# Shaping a minibinder against nitrogen regulation protein NR(I)

The starting design is a 63-residue helical minibinder set against nitrogen regulation protein NR(I) from Planctomycetia, or possibly one domain of it. All structures and changes in binding here are computed, and none is confirmed by measurement.

Target sequence: MNTPAVRKINVVVVDDDPAMKRLLEQMLLTNFGDSLNLWAFTDPHEAQQWMDQICCDLLISDIEMPEIDGMGMLIFAKRRNAWTQVIFLTGHSSWDRVTEAIENGASDFLLKPLDKSELIKLINQELERFVRWQTALRGKRAAAT

Starting binder: PSIPELIRDLEAAMDRVFARFPIGSPKADILLRYLLRETKAAGVTEEQYEAALERAEARKRAQ

The binder's second helix supplies most of the interface. Its I30, L31, Y34 and L35 cover a hydrophobic target patch formed by W95, V98, I102 and F109, while V17 reaches W95 from the first helix. Binder residues R20, R33 and R37 form salt bridges with target E103, D108 and E118, respectively.

Every mutation is in the binder, and each variant is compared with the reference, the best design so far.

## E38V

Problem: In helix 2, E38 touches target H92 and hydrogen-bonds to it and to the S93 backbone. Is E38V predicted to make the binder stickier?

Solution: Yes, far stickier in the model, and E38V enters the reference. Valine rests against H92, while binder Y34 gains contact with target T90 and a hydrogen bond to the H92 backbone. A small nonpolar group probably fits here without the cost of stripping water from a charge.

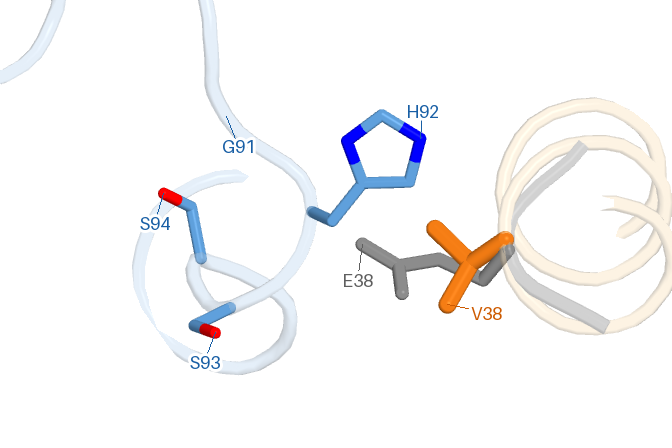
E38V beside target G91, H92, S93 and S94, with the old side chain gray, the new one orange and target residues blue. Each close-up shows one of several predicted models, with close polar atoms joined by dashes; the text counts only contacts that most of the models share.

## R37K

Problem: R37, in helix 2, lies against target L111 and pairs with E118. What happens to predicted binding with R37K?

Solution: It is roughly unchanged, so the reference stands. Lysine keeps both interactions and also touches target F109, suggesting that either long, positive side chain serves.

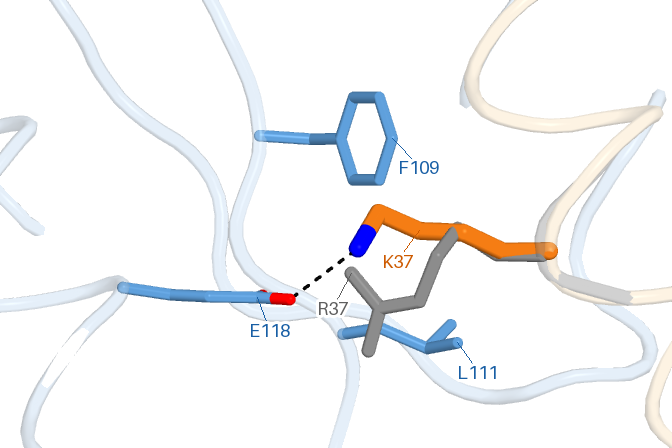
R37K with target F109, L111 and E118.

## L35W

Problem: L35, in helix 2, touches target W95. In what direction, if any, would L35W move computed binding?

Solution: Downward, and leucine stays. Tryptophan still meets W95, and binder Y34 gains a hydrogen bond to that residue's backbone. These contacts do not explain the loss, though the larger ring may fit awkwardly.

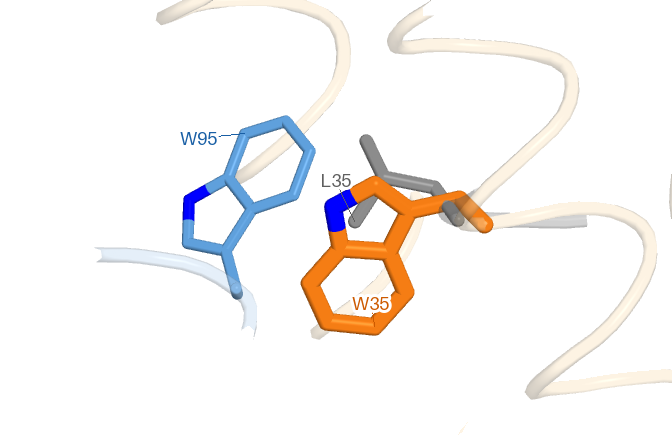
L35W next to target W95.

## F21Y

Problem: F21, in the binder's loop, leans on target E103. Does the F21Y variant show enhanced predicted affinity over the reference?

Solution: No, it is greatly diminished. Tyrosine hydrogen-bonds to E103 and binder K27 and R37 gain polar contacts, but binder A13, L31 and Y34 lose touch with target W95, V98 and T90, respectively. Accommodating the hydroxyl may cost more than its bond returns.

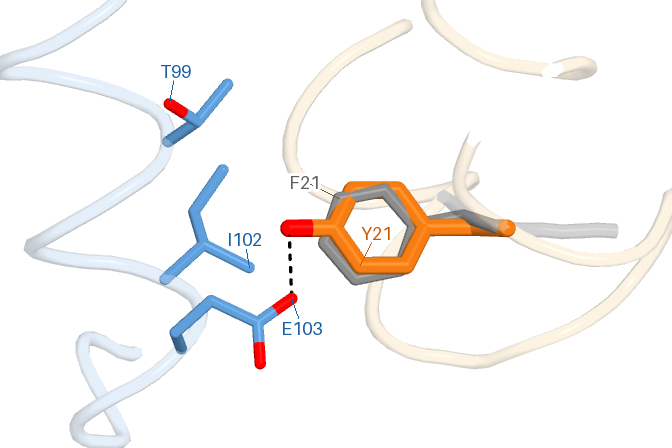
F21Y near target T99, I102 and E103.

## Y34H

Problem: From helix 2, Y34 nestles among target T90, W95, V98, F109 and L111 and hydrogen-bonds to the backbone of G91, H92 and S94. Is the Y34H variant expected to bind less or more avidly than the reference?

Solution: Far less avidly, by prediction. The variant cannot be placed reliably, so its contacts are unknown. Histidine is probably too short and polar to fill the site and reach the target loop.

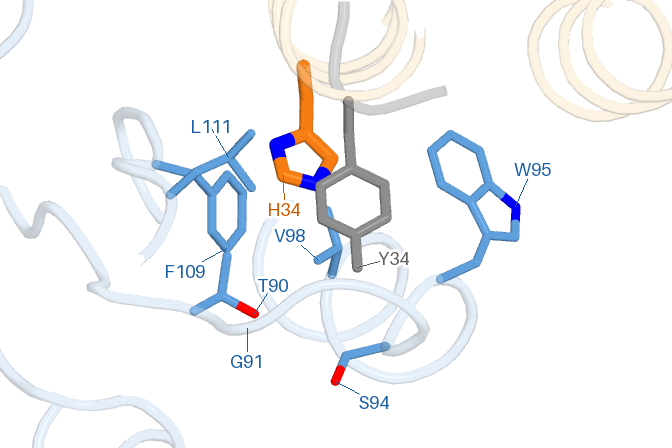
Y34H among target T90, G91, S94, W95, V98, F109 and L111.

## R37D

Problem: R37 meets target L111 and forms a salt bridge with E118. Does modelled binding get worse or better with R37D?

Solution: Worse, most likely. Aspartate only grazes target F109 and L111, and the bridge is gone. Given that lysine is tolerated, the position appears to need positive charge, length or both.

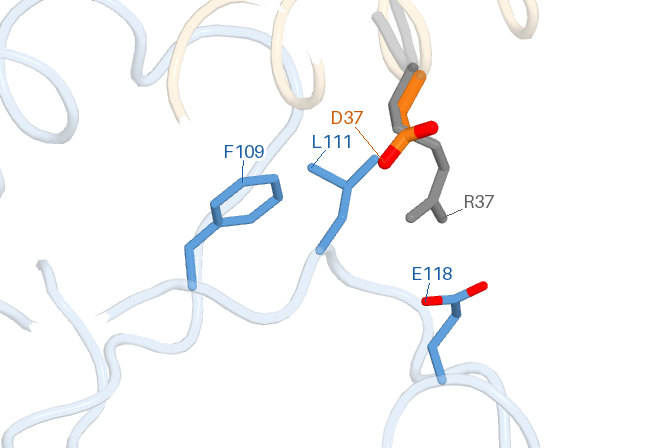
R37D with target F109, L111 and E118.

## Y34N

Problem: Y34 links the target's hydrophobic patch to the backbone of the neighboring loop. Does Y34N make the modelled binder stickier?

Solution: No, it is predicted to be much less sticky, and no trustworthy bound arrangement emerges. As with histidine, the ability to hydrogen-bond seems a poor substitute for tyrosine's size and reach.

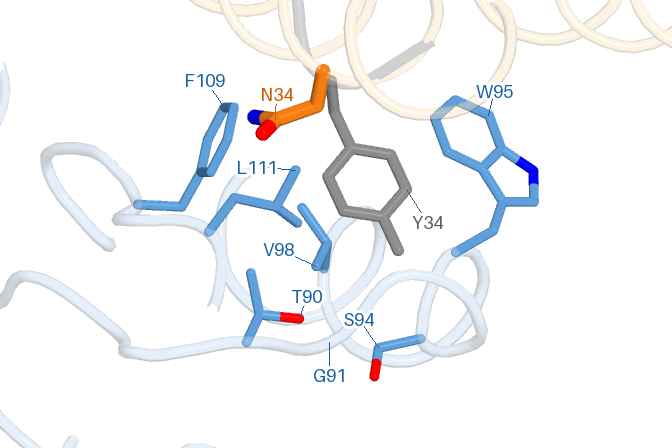
Y34N, laid onto the earlier design's pose, among target T90, G91, S94, W95, V98, F109 and L111.

## R16Q

Problem: R16, in helix 1, only brushes target W95. What happens to computed binding if we go with R16Q?

Solution: It improves, and R16Q joins E38V in the reference. Glutamine hydrogen-bonds to W95. The gain may come from that bond or from removing a long, charged side chain that contributes little.

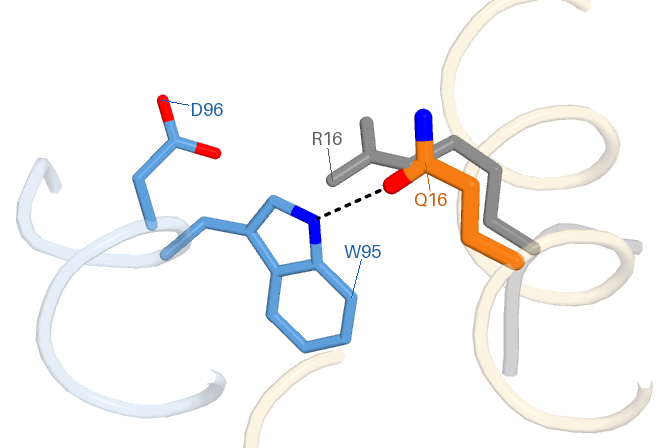
R16Q beside target W95 and D96.

## V38N

Problem: V38 rests against target H92. Which way, if any, would V38N move predicted binding?

Solution: Downward, so valine stays. Asparagine touches H92 and hydrogen-bonds to both its side chain and its backbone. Like glutamate, it makes polar bonds yet trails valine, which suggests that nonpolar contact is worth more here.

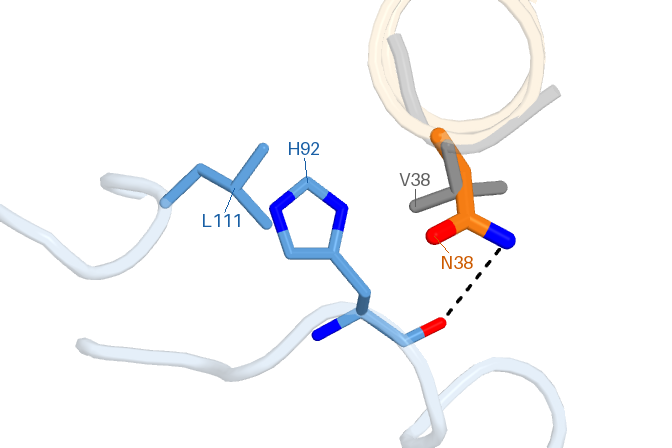
V38N with target H92 and L111.

## F21Y alongside R16Q and E38V

Problem: F21 still contacts target E103 now that the reference carries Q16. Does F21Y enhance computed affinity in this setting?

Solution: No, it diminishes it sharply. Tyrosine again hydrogen-bonds to E103, while binder R20 loses contact with target T99. The lost contacts differ between the two settings, but in both the hydroxyl may unsettle the surrounding fit.

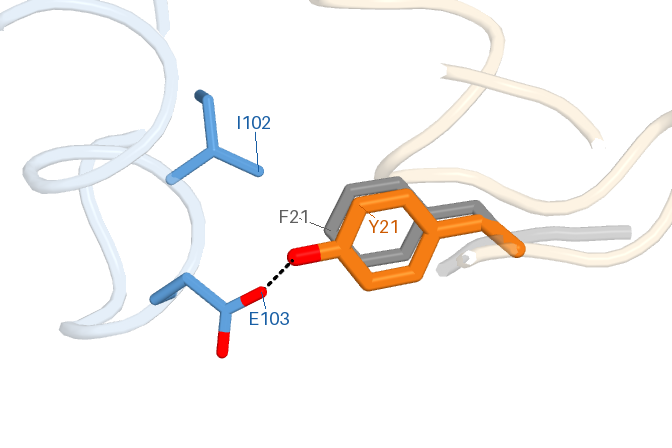
F21Y beside target I102 and E103.

## I30L

Problem: I30, in helix 2, sits against target I102 and F109. Should we expect the I30L variant to bind less or more avidly than the reference?

Solution: Less avidly, in the model. Leucine keeps both contacts and adds target D108, so the contacts offer no clear cause. Isoleucine's branching may simply match this surface better.

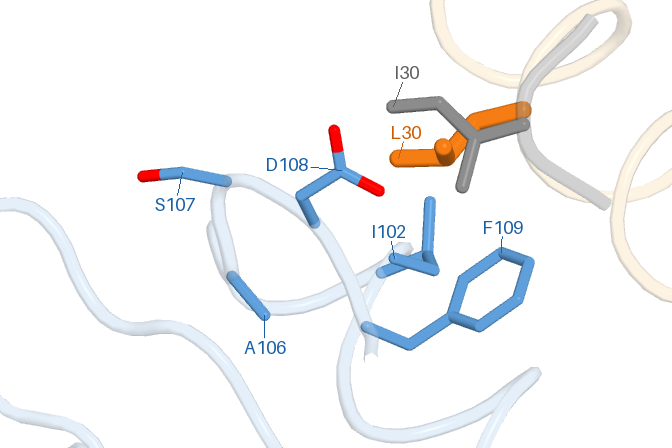
I30L near target I102, A106, S107, D108 and F109.

## A13K

Problem: A13, in helix 1, touches target W95. Does predicted binding get worse or better with A13K?

Solution: Better, most likely, and A13K is carried into the reference. Lysine also contacts W95. Its longer chain may cover more of the ring, or its charge may interact favorably with the aromatic face.

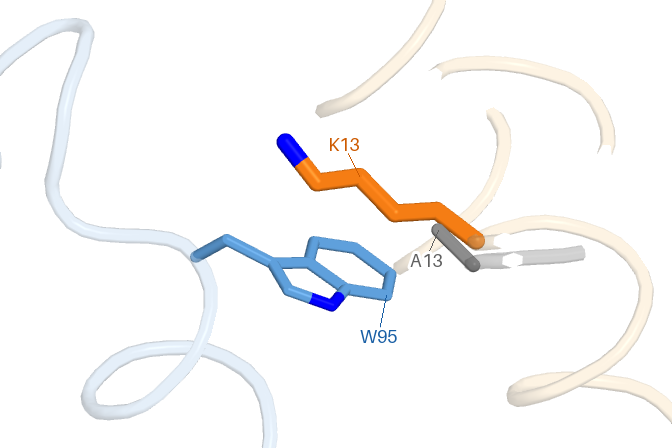
A13K against target W95.

## R33F

Problem: R33, in helix 2, forms a salt bridge with target D108 and lies along F109. Is R33F expected to make the binder stickier?

Solution: No, it is predicted to be less sticky. Phenylalanine keeps the F109 contact but cannot pair with D108, which probably accounts for the decline.

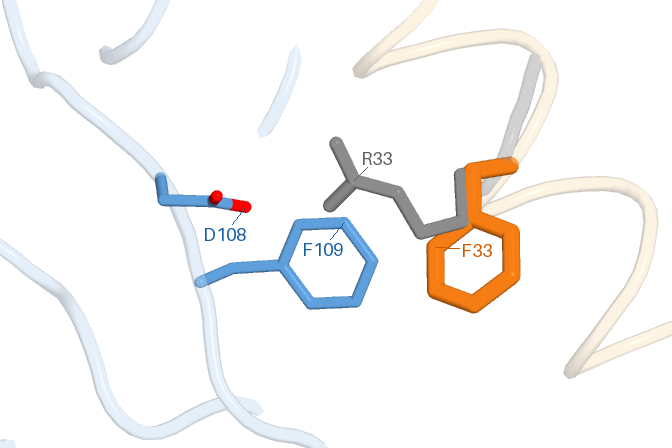
R33F with target D108 and F109.

## F21L

Problem: The ring of loop residue F21 rests on target E103. What happens to modelled binding with F21L?

Solution: Nothing much, and the reference keeps F21. Leucine scarcely reaches E103, binder Q16 settles against target W95, and binder R20 parts from target T99. An aromatic ring seems dispensable here, pointing again to the hydroxyl as tyrosine's problem.

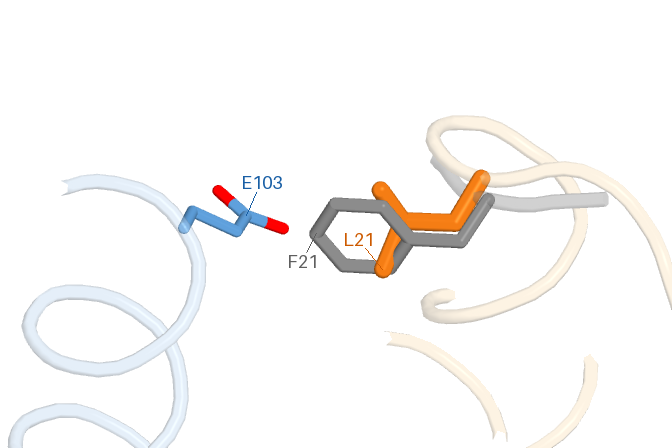
F21L next to target E103.

## Q16F

Problem: Q16 hydrogen-bonds to target W95. In what direction, if any, would Q16F shift predicted binding?

Solution: It stays about level, so Q16 remains. Phenylalanine lies against target W95 and T99, while binder R20 loses its T99 contact. Nonpolar contact may replace the hydrogen bond, or the earlier gain may owe more to removing arginine.

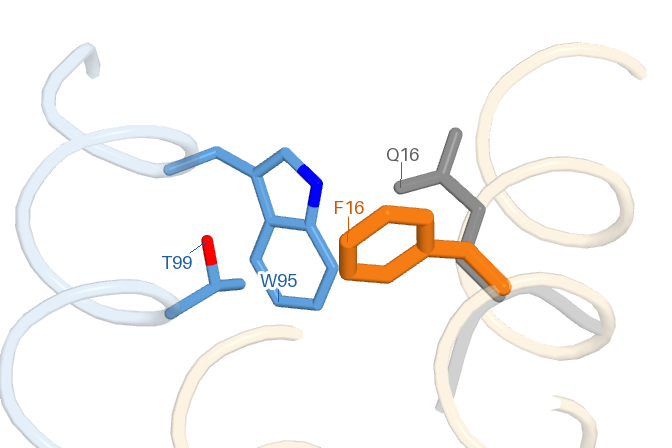
Q16F beside target W95 and T99.

## R33L

Problem: R33 engages target D108 through its charge and also touches F109. Does the R33L variant show higher computed affinity than the reference?

Solution: No, lower. Leucine retains only the F109 contact. With aromatic and aliphatic replacements both falling short, the salt bridge is the likely missing piece.

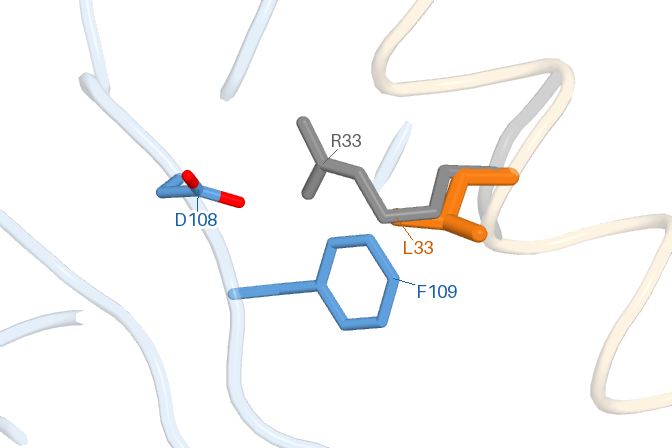
R33L with target D108 and F109.

## V17Y

Problem: V17, in helix 1, tucks against target W95. Is the V17Y variant predicted to bind less or more avidly than the reference?

Solution: Much less avidly, as computed. Tyrosine meets target T99 instead of W95. Binder R20 and L31 lose T99, and L31 also loses target V98. New contacts form with target S107 and D108, suggesting that the bulky ring shifts the binder on the hydrophobic patch.

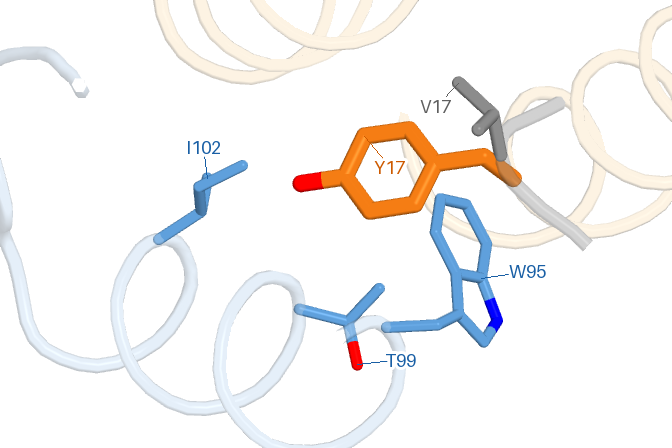
V17Y near target W95, T99 and I102.

## V17F

Problem: V17 offers target W95 a compact, nonpolar surface. Does computed binding get worse or better with V17F?

Solution: Worse, most likely. Phenylalanine also trades W95 for target T99, and binder R20 and L31 suffer the same losses despite new contacts elsewhere with target E103 and S107. Bulk appears to be the shared problem, with tyrosine's hydroxyl perhaps adding to it.

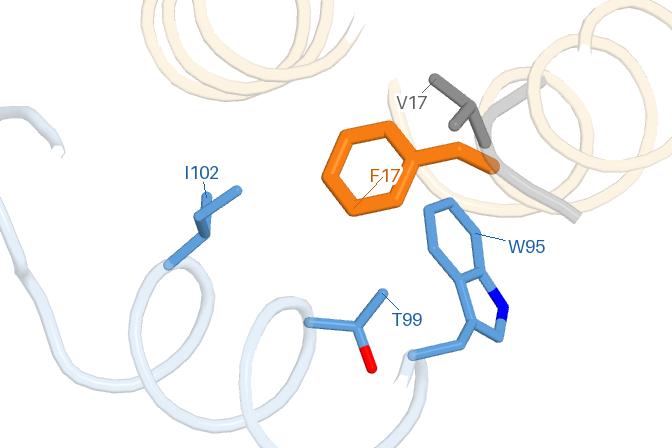
V17F near target W95, T99 and I102.

## The design with A13K, R16Q and E38V

The best design overall carries A13K, R16Q and E38V. It is predicted to bind far better than the start, and its interface is modelled with confidence.

Final binder: PSIPELIRDLEAKMDQVFARFPIGSPKADILLRYLLRVTKAAGVTEEQYEAALERAEARKRAQ

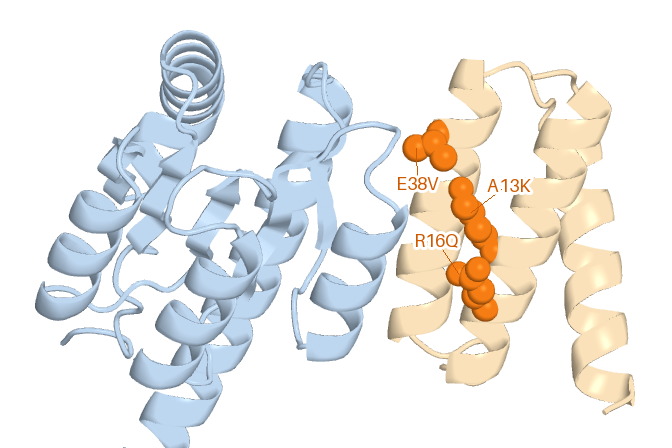
The whole final complex, with the target pale blue, the binder pale orange and the side chains from A13K, R16Q and E38V as orange spheres.

## What this target wants

The predictions favor tyrosine at binder position 34, where it covers the target's hydrophobic patch and hydrogen-bonds to the backbone of G91, H92 and S94. Around it they favor aliphatic side chains: isoleucine at 30, leucine at 35 and compact valines at 17 and 38. Binder L31 is also central, though no variant tests it. Target W95 is further served by lysine at 13 and by glutamine or phenylalanine at 16.

Toward the edges, the predictions favor positive residues facing the target's acids: arginine at 33 for D108, and arginine or lysine at 37 for E118. The unvaried binder R20 pairs with target E103, beside phenylalanine or leucine at 21.

They disfavor smaller polar residues at 34, large rings at 17 or 35, tyrosine at 21, leucine at 30, polar residues at 38, and loss of the salt bridges at 33 and 37. An added hydrogen bond is not by itself a sign of better predicted binding.